The site on this target, a DUF2147 domain-containing protein from Sphingomonadaceae, mixes two kinds of chemistry. Acidic side chains lie near hydrophobic ones, so a binder has to cover nonpolar surface while accommodating charges that are costly to take out of water. The binder here is a nanobody (VHH).

Target sequence: MAMGRLWAALALLATAANVPVPQPEGRQPQGLWLGPHNNVAVRTGPCGDRLCGWIVWADREAQADARDGGTARLVGTELLEDYRAEGKGQWRGTVFVPDLGRRFSSQISQLSPGQLRVKGCILGGLICKSQLWTRIERLPGQS

Starting nanobody sequence: QVQLQESGGGLVQPGGSLRLSCAASGTDYVLFWMGWYRQAPGKERELVASILSDVITKYAESVEGRFTISRDNVKNTLYLQMNSLKPEDTAMYYCRDKDSGSWGQGTQVTVSS

Backbone model:
């Protein structure tokens, strides 16, 4: 009888251990993100059961760069295509690079609530480059 | 703080050749994505050629087959070999690091008889 109360007290000490097991990193990094050169903003959101991202703002230089690569309308272009959750704050999919007119395999890592790492790779993953994208609350130039 | 310095511009006759160089400094690593741009008087700056990690090159249609972009990773230097030059190639030529967004100050190329 008294032994069961001691176990209940130990269970109360384990209430901090009842902190939910960290969710699989299947949660999508939704929001508005500014690229590392402050010249492109991307809105991320669901596309079916996946994560996608569309360019919602770009400066004049970014739009010119995209035209050079064959993309006539940069705003509205899907930049992040069909990303699937891989756990631990990571997503894998395809990134479109308008300046090259090319698509690459890609990984997104959410480093913090305000930062994404977007990684693109060529040659089957042999050569990769990463960018840091910063969460923003409103588009550049909005008052 | 990447700094870019172009050289190799000059005056040349139609049909001639020039080789532009862009020396990069202020970084300890090889620049990954670079390009050459040009701007003629009264026109917007346009892409001439770009190179991604020695693997992917892109050329403006107007220079394809005449110009060659290349790089020397030991010297951290970007090159543009310009052959069969035409008067319409006359412009200020700029080197750009696409990763940092840095621009060089430019080198003038003038093609006239």
């Amino acid at each position: 009888m008294a032994m069961g109360r001691l176990w209940a007290a130990l269970a109360l000490l384990a209430t901090a251990a009842n902190v939910p097991v960290p969710q699989p990193e299947g949660r999508q990094p939704q929001g508005l993100w500014l690229g590392p050169h402050n010249n492109v903003a991307v809105r991320t959101g669901p596309c079916g059961d996946r994560l996608c991202g569309w360019i919602v703002w770009a400066d004049r230089e970014a739009q010119a760069d995209a035209r050079d690569g064959g993309t006539a309308r940069l705003v509205g272009t899907e930049l992040l295509e069909d990303y699937r959750a891989e756990g631990k704050g990571q997503w894998r999919g395809t990134v479109f690079v308008p300046d090259l007119g090319r698509r690459f395999s890609s990984q997104i890592s959410q480093l913090s609530p305000g930062q994404l790492r977007v990684k693109g790779c060529i040659l089957g993953g042999l050569i990769c480059k990463s960018q840091l994208w910063t969460r923003i609350e409103r588009l550049p130039g909005q008052s | 703080q990447v700094q870019l310095q172009e050289s190799g511009g000059g005056l040349v006759q139609p049909g001639g050749s020039l080789r532009l160089s862009c020396a990069a400094s202020g970084t300890d690593y090889v620049l990954f994505w670079m390009g050459w741009y040009r701007q003629a008087p009264g026109k917007e700056r346009e892409l001439v050629a770009s190179i991604l990690s020695d693997v992917i090159t892109k050329y403006a249609e107007s220079v394809e087959g005449r110009f060659t972009i290349s790089r020397d990773n030991v010297k951290n230097t970007l090159y543009l070999q310009m052959n069969s030059l035409k008067p319409e190639d006359t412009a200020m030529y700029y080197c750009r690091d696409k990763d940092s967004g840095s621009w060089g100050q430019g080198t003038q190329v003038t093609v006239s008889s």

Numbering is sequential along each chain and follows no antibody scheme. All structures and outcomes come from computation, with no experiment behind them. Each mutant is built on, and compared with, the best design so far, called the parent. Mutations are always in the binder.

## Mutant 1

The mutation is G to Q at position 101, in CDR3, where glycine makes no stable target contact. Predicted binding goes up, and the mutant becomes the parent. Q101 rests against target H37, probably adding contact surface that glycine cannot supply.

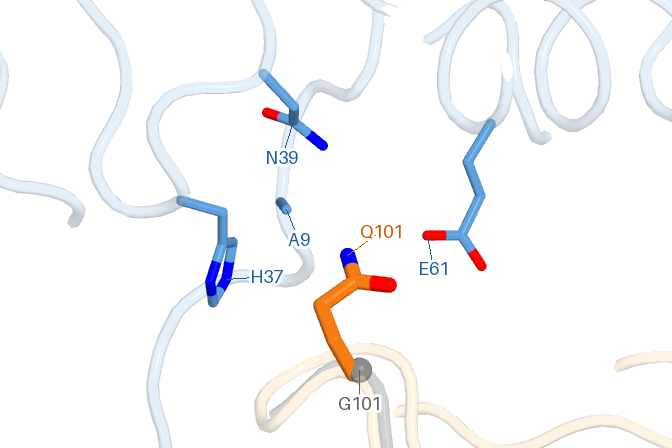
G to Q at position 101 near target H37, N39 and E61, with the old binder overlaid on the new pose (old side chain gray, new orange, target blue). These views use one predicted model apiece and draw its polar contacts as dashes; the text follows the consensus of the predictions, so the two can differ.

## Mutant 2

This mutant combines S to W at position 50, V to F at position 55 and R to Y at position 96. In CDR2, S50 grazes target L100, and V55 contacts target I122 and L123. In CDR3, R96 forms salt bridges with target E61 and D65. The predicted outcome is a large loss of affinity, and the parent stays. No reliable pose emerges. Crowding and the lost positive charge are both plausible causes.

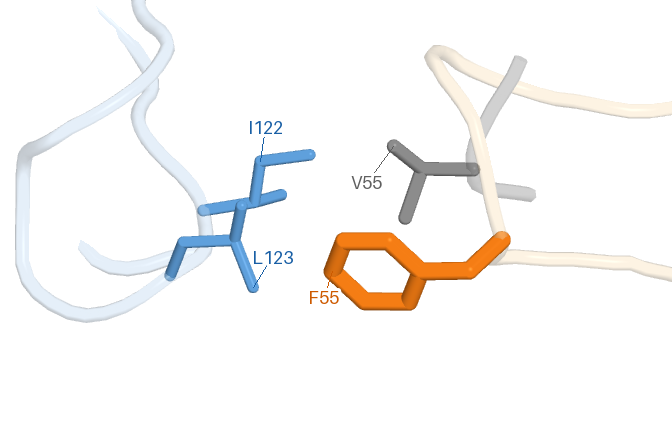
V to F at position 55, with target I122 and L123.

## Mutant 3

The mutations are V to P at position 30, W to F at position 33 and S to L at position 50. In CDR1, V30 has no stable contact, while W33 covers target V97, D99 and L100. S50 only brushes target L100. Against the parent, this mutant is predicted to bind tighter, and all three mutations carry forward. P30 stays off the target, F33 gives up target V97, and L50 packs against target L100. Leucine meeting leucine may help, but no mutation is isolated.

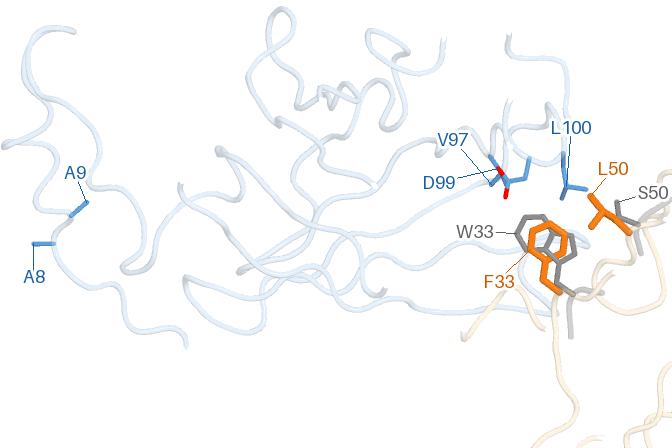
W to F at position 33 and S to L at position 50, with target V97, D99 and L100.

## Mutant 4

L to A at position 52 shortens a CDR2 side chain lying against target L100 and F104. Modelled binding stays about level, so the parent is retained. A52 barely reaches target L100, and binder V55 loses target L123. Binder I56 gains target L100 and I122, which may compensate.

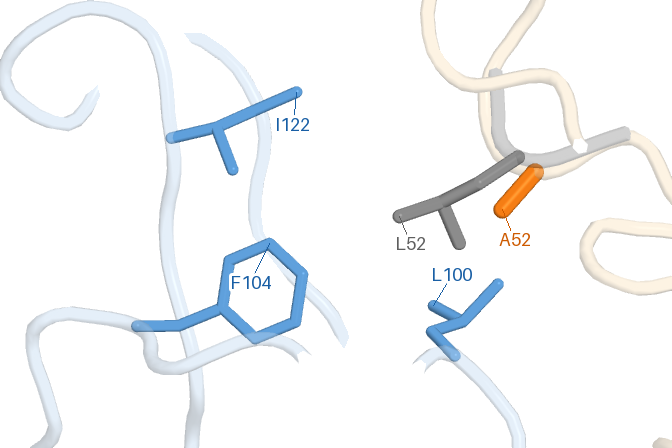
L to A at position 52, with target L100, F104 and I122.

## Mutant 5

The mutations are L to S at position 50, K to I at position 98 and Q to G at position 101. L50 contacts target L100, K98 in CDR3 forms salt bridges with target D65 and D99, and Q101 touches target H37. The prediction is a large loss of affinity, leaving the parent unchanged. The complex cannot be placed with confidence. Isoleucine cannot pair with the aspartates, but the two reversions may also contribute.

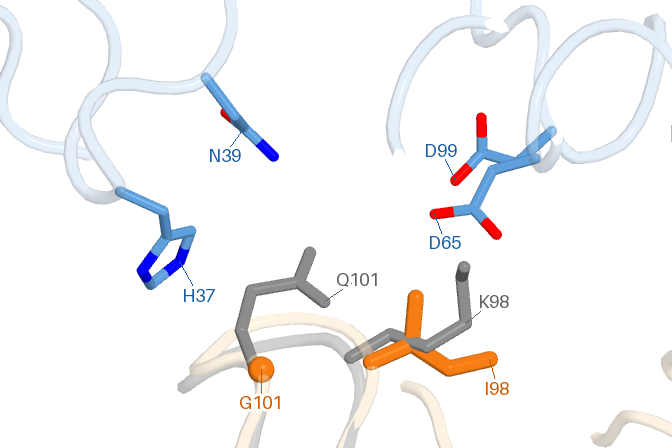
K to I at position 98 and Q to G at position 101, overlaid on the parent's pose, with target H37, D65 and D99.

## Mutant 6

F to I at position 32 accompanies K to R at position 58. F32, in CDR1, lies against target I127 and K129, and K58, in CDR2, against target G69. Mutant and parent are predicted to bind about equally, and the parent stands. I32 keeps only target K129. R58 hydrogen-bonds to the backbone of target D68, G69 and L100, and binder I56 gains target I122. The gains and the loss may cancel, or each may matter little.

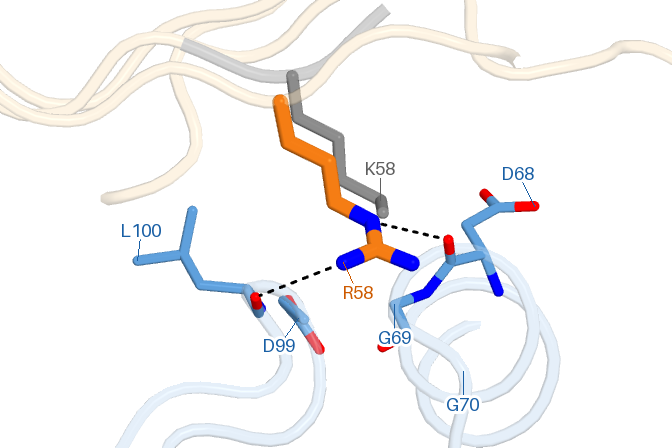
K to R at position 58, with target D68, G69 and L100.

## Mutant 7

The mutations are L to K at position 50 and S to T at position 100. L50 sits against target L100, while S100, in CDR3, skims target H37. Predicted binding drops sharply, and neither mutation is kept. No dependable pose results. Burying a charge against leucine is the likelier problem, although the threonine is not tested alone.

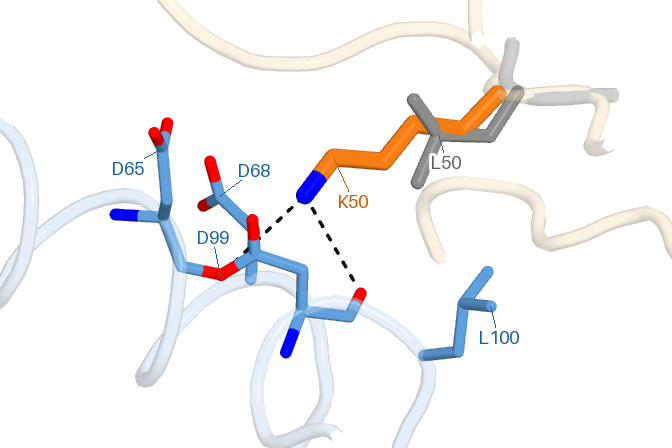
L to K at position 50, with target D65, D68, D99 and L100.

## Mutant 8

D to A at position 99 alters a CDR3 residue that hydrogen-bonds to target H37 through the backbone. The computed outcome is a large loss of affinity, so the parent remains. A99 keeps that bond, and the contacts do not explain the loss. The aspartate may shape the loop or complement target K129, with which it forms a salt bridge in the starting design.

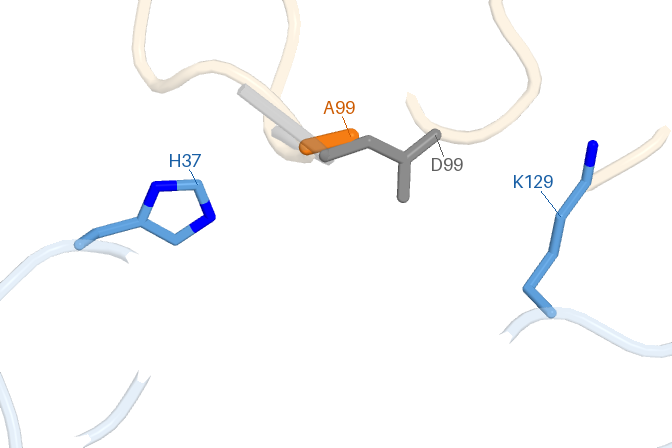
D to A at position 99, with target H37 and K129.

## Mutant 9

D to E at position 99 is paired with Q to G at position 101. Both original residues contact target H37. Relative to the parent, the mutant is predicted to bind more weakly and is set aside. E99 loses the backbone hydrogen bond and only brushes target R5, H37 and K129, while G101 grazes target R5. Binder I56 trades target R102 for I122. Keeping the charge does not preserve the H37 contacts, though either mutation could be responsible.

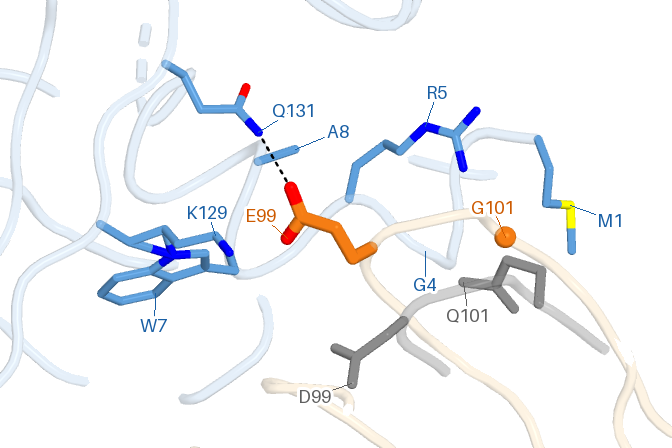
D to E at position 99 and Q to G at position 101, with target R5 and K129.

## Mutant 10

F to Q at position 33 replaces a ring that lies on target D99 and L100. Modelled binding falls steeply, and the parent is retained. No reliable pose is found. Tryptophan and phenylalanine both support an interface here, suggesting a need for a large hydrophobic face that a polar amide lacks.

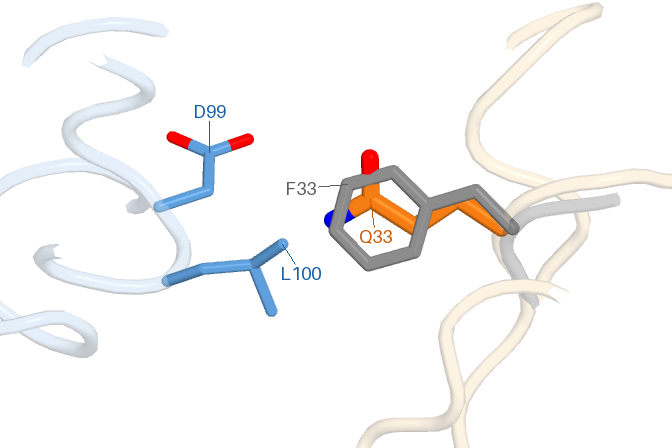
F to Q at position 33, with target D99 and L100.

## Mutant 11

The mutations are D to G at position 54 and S to Q at position 100. D54, in CDR2, has no lasting target contact, and S100 grazes target H37. The predicted outcome is a gain of affinity, making this the new parent. G54 remains out of contact, and Q100 still only grazes target H37. Binder I56 gains target I122 as binder V55 loses target L123. These contacts give no clear explanation.

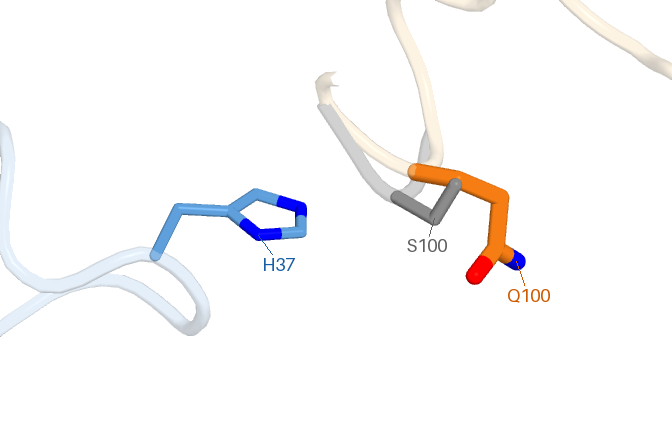
S to Q at position 100, with target H37.

## Mutant 12

This mutant carries Y to E at position 29, L to S at position 50 and Q to G at position 101. Y29, in CDR1, makes no stable contact, whereas L50 meets target L100 and Q101 meets target H37. Compared with the parent, it is predicted to bind far more weakly and is discarded. E29 stays off the target, S50 barely reaches target L100, and G101 loses target H37. Binder R96 gains packing against target E61, but binder K98 loses its salt bridge and packing with target D99. The reversions plausibly loosen the interface, though the added charge may also matter.

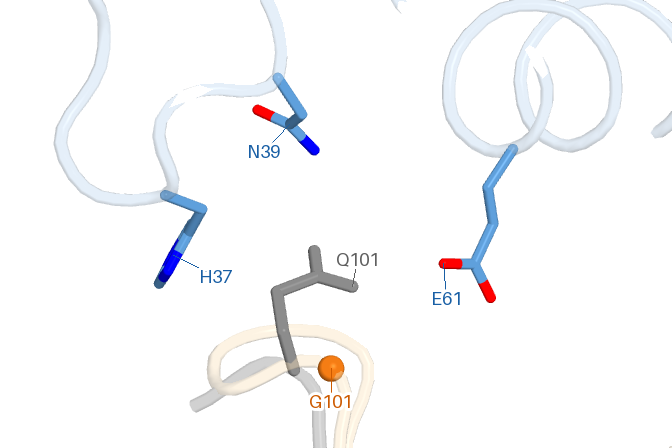
Q to G at position 101, with target H37, N39 and E61.

## Mutant 13

K to R at position 98 exchanges the base that bridges target D65 and D99. Predicted binding goes down sharply, so lysine stays. R98 makes the same contacts, which leaves the loss unexplained. Its broad guanidinium group may fit between the aspartates less well than lysine's compact amine.

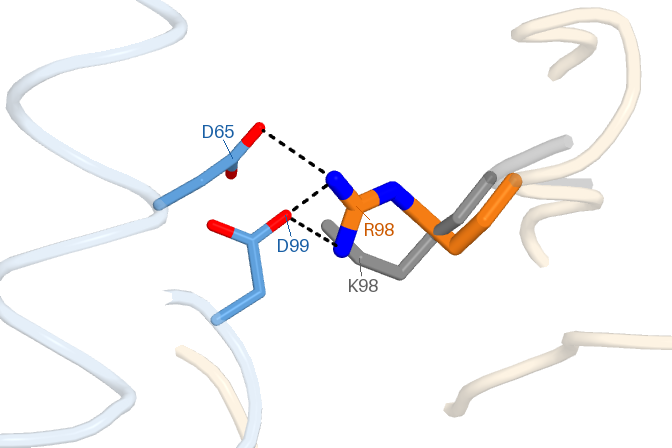
K to R at position 98, with target D65 and D99.

## Mutant 14

The mutations are F to L at position 32 and Q to R at position 101. F32 contacts target I127 and K129, and Q101 contacts target H37. The prediction is a loss of affinity, and the parent holds. L32 loses target I127. R101 touches target H37, N39 and E61 and forms salt bridges with target D59 and E61. Isoleucine at 32 also loses target I127 in the roughly neutral mutant 6, which tentatively implicates the arginine. Its salt bridges may not repay the cost of shedding water.

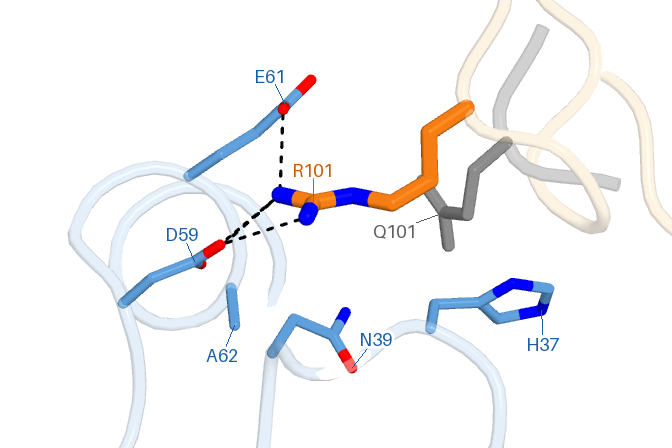
Q to R at position 101, with target H37, N39, D59 and E61.

## Mutant 15

Y to Q at position 29 accompanies S to G at position 53. Y29 has no stable contact, and S53, in CDR2, brushes target I122 and I127. Against the parent, the mutant is predicted to bind tighter, and both mutations are kept. Neither position changes its contacts. Elsewhere, binder F32 gains target C128, binder V55 regains target L123, and binder D99 loses a salt bridge with target K129. Glycine may let CDR2 settle differently, but neither mutation is isolated.

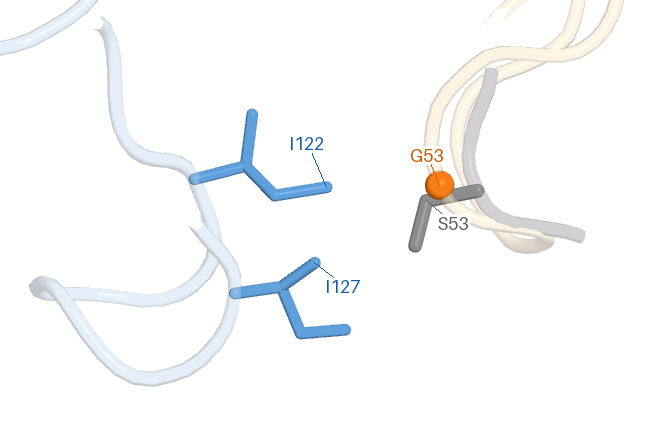
S to G at position 53, with target I122 and I127.

## What the predictions favor

Mutant 15 is the best design overall and combines the mutations of mutants 1, 3, 11 and 15. Its modelled interface is confident, and its predicted binding is far better than that of the starting design.

Final nanobody sequence: QVQLQESGGGLVQPGGSLRLSCAASGTDQPLFFMGWYRQAPGKERELVALILGGVITKYAESVEGRFTISRDNVKNTLYLQMNSLKPEDTAMYYCRDKDQQSWGQGTQVTVSS

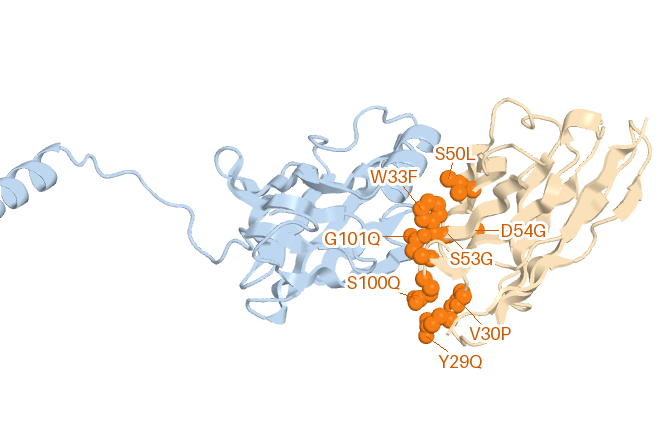
The final complex, with the target pale blue, the binder pale orange and side chains that differ from the start as orange spheres.

The predictions favor hydrophobic cover for target L100, with an aromatic ring at binder position 33 and leucine at 50. Binder F32, L52, V55 and I56 extend the packing across target F104, I122, L123 and I127, although positions 32 and 52 can tolerate smaller nonpolar side chains. Binder L47 and K58 contact target D68 and G69.

At the acidic patch, the favored design has binder R96 pairing with target E61 and D65, and binder K98 with target D65 and D99. Beside target H37, the predictions prefer aspartate at binder position 99 and glutamine at 101.

They argue against glutamine at binder position 33, arginine at 98 and alanine at 99, each tested alone. Combined mutations also cast doubt on serine, lysine or tryptophan at 50 and on removing the charge at 96 or 98. Neither conserving a charge nor adding salt bridges ensures better predicted binding at this site.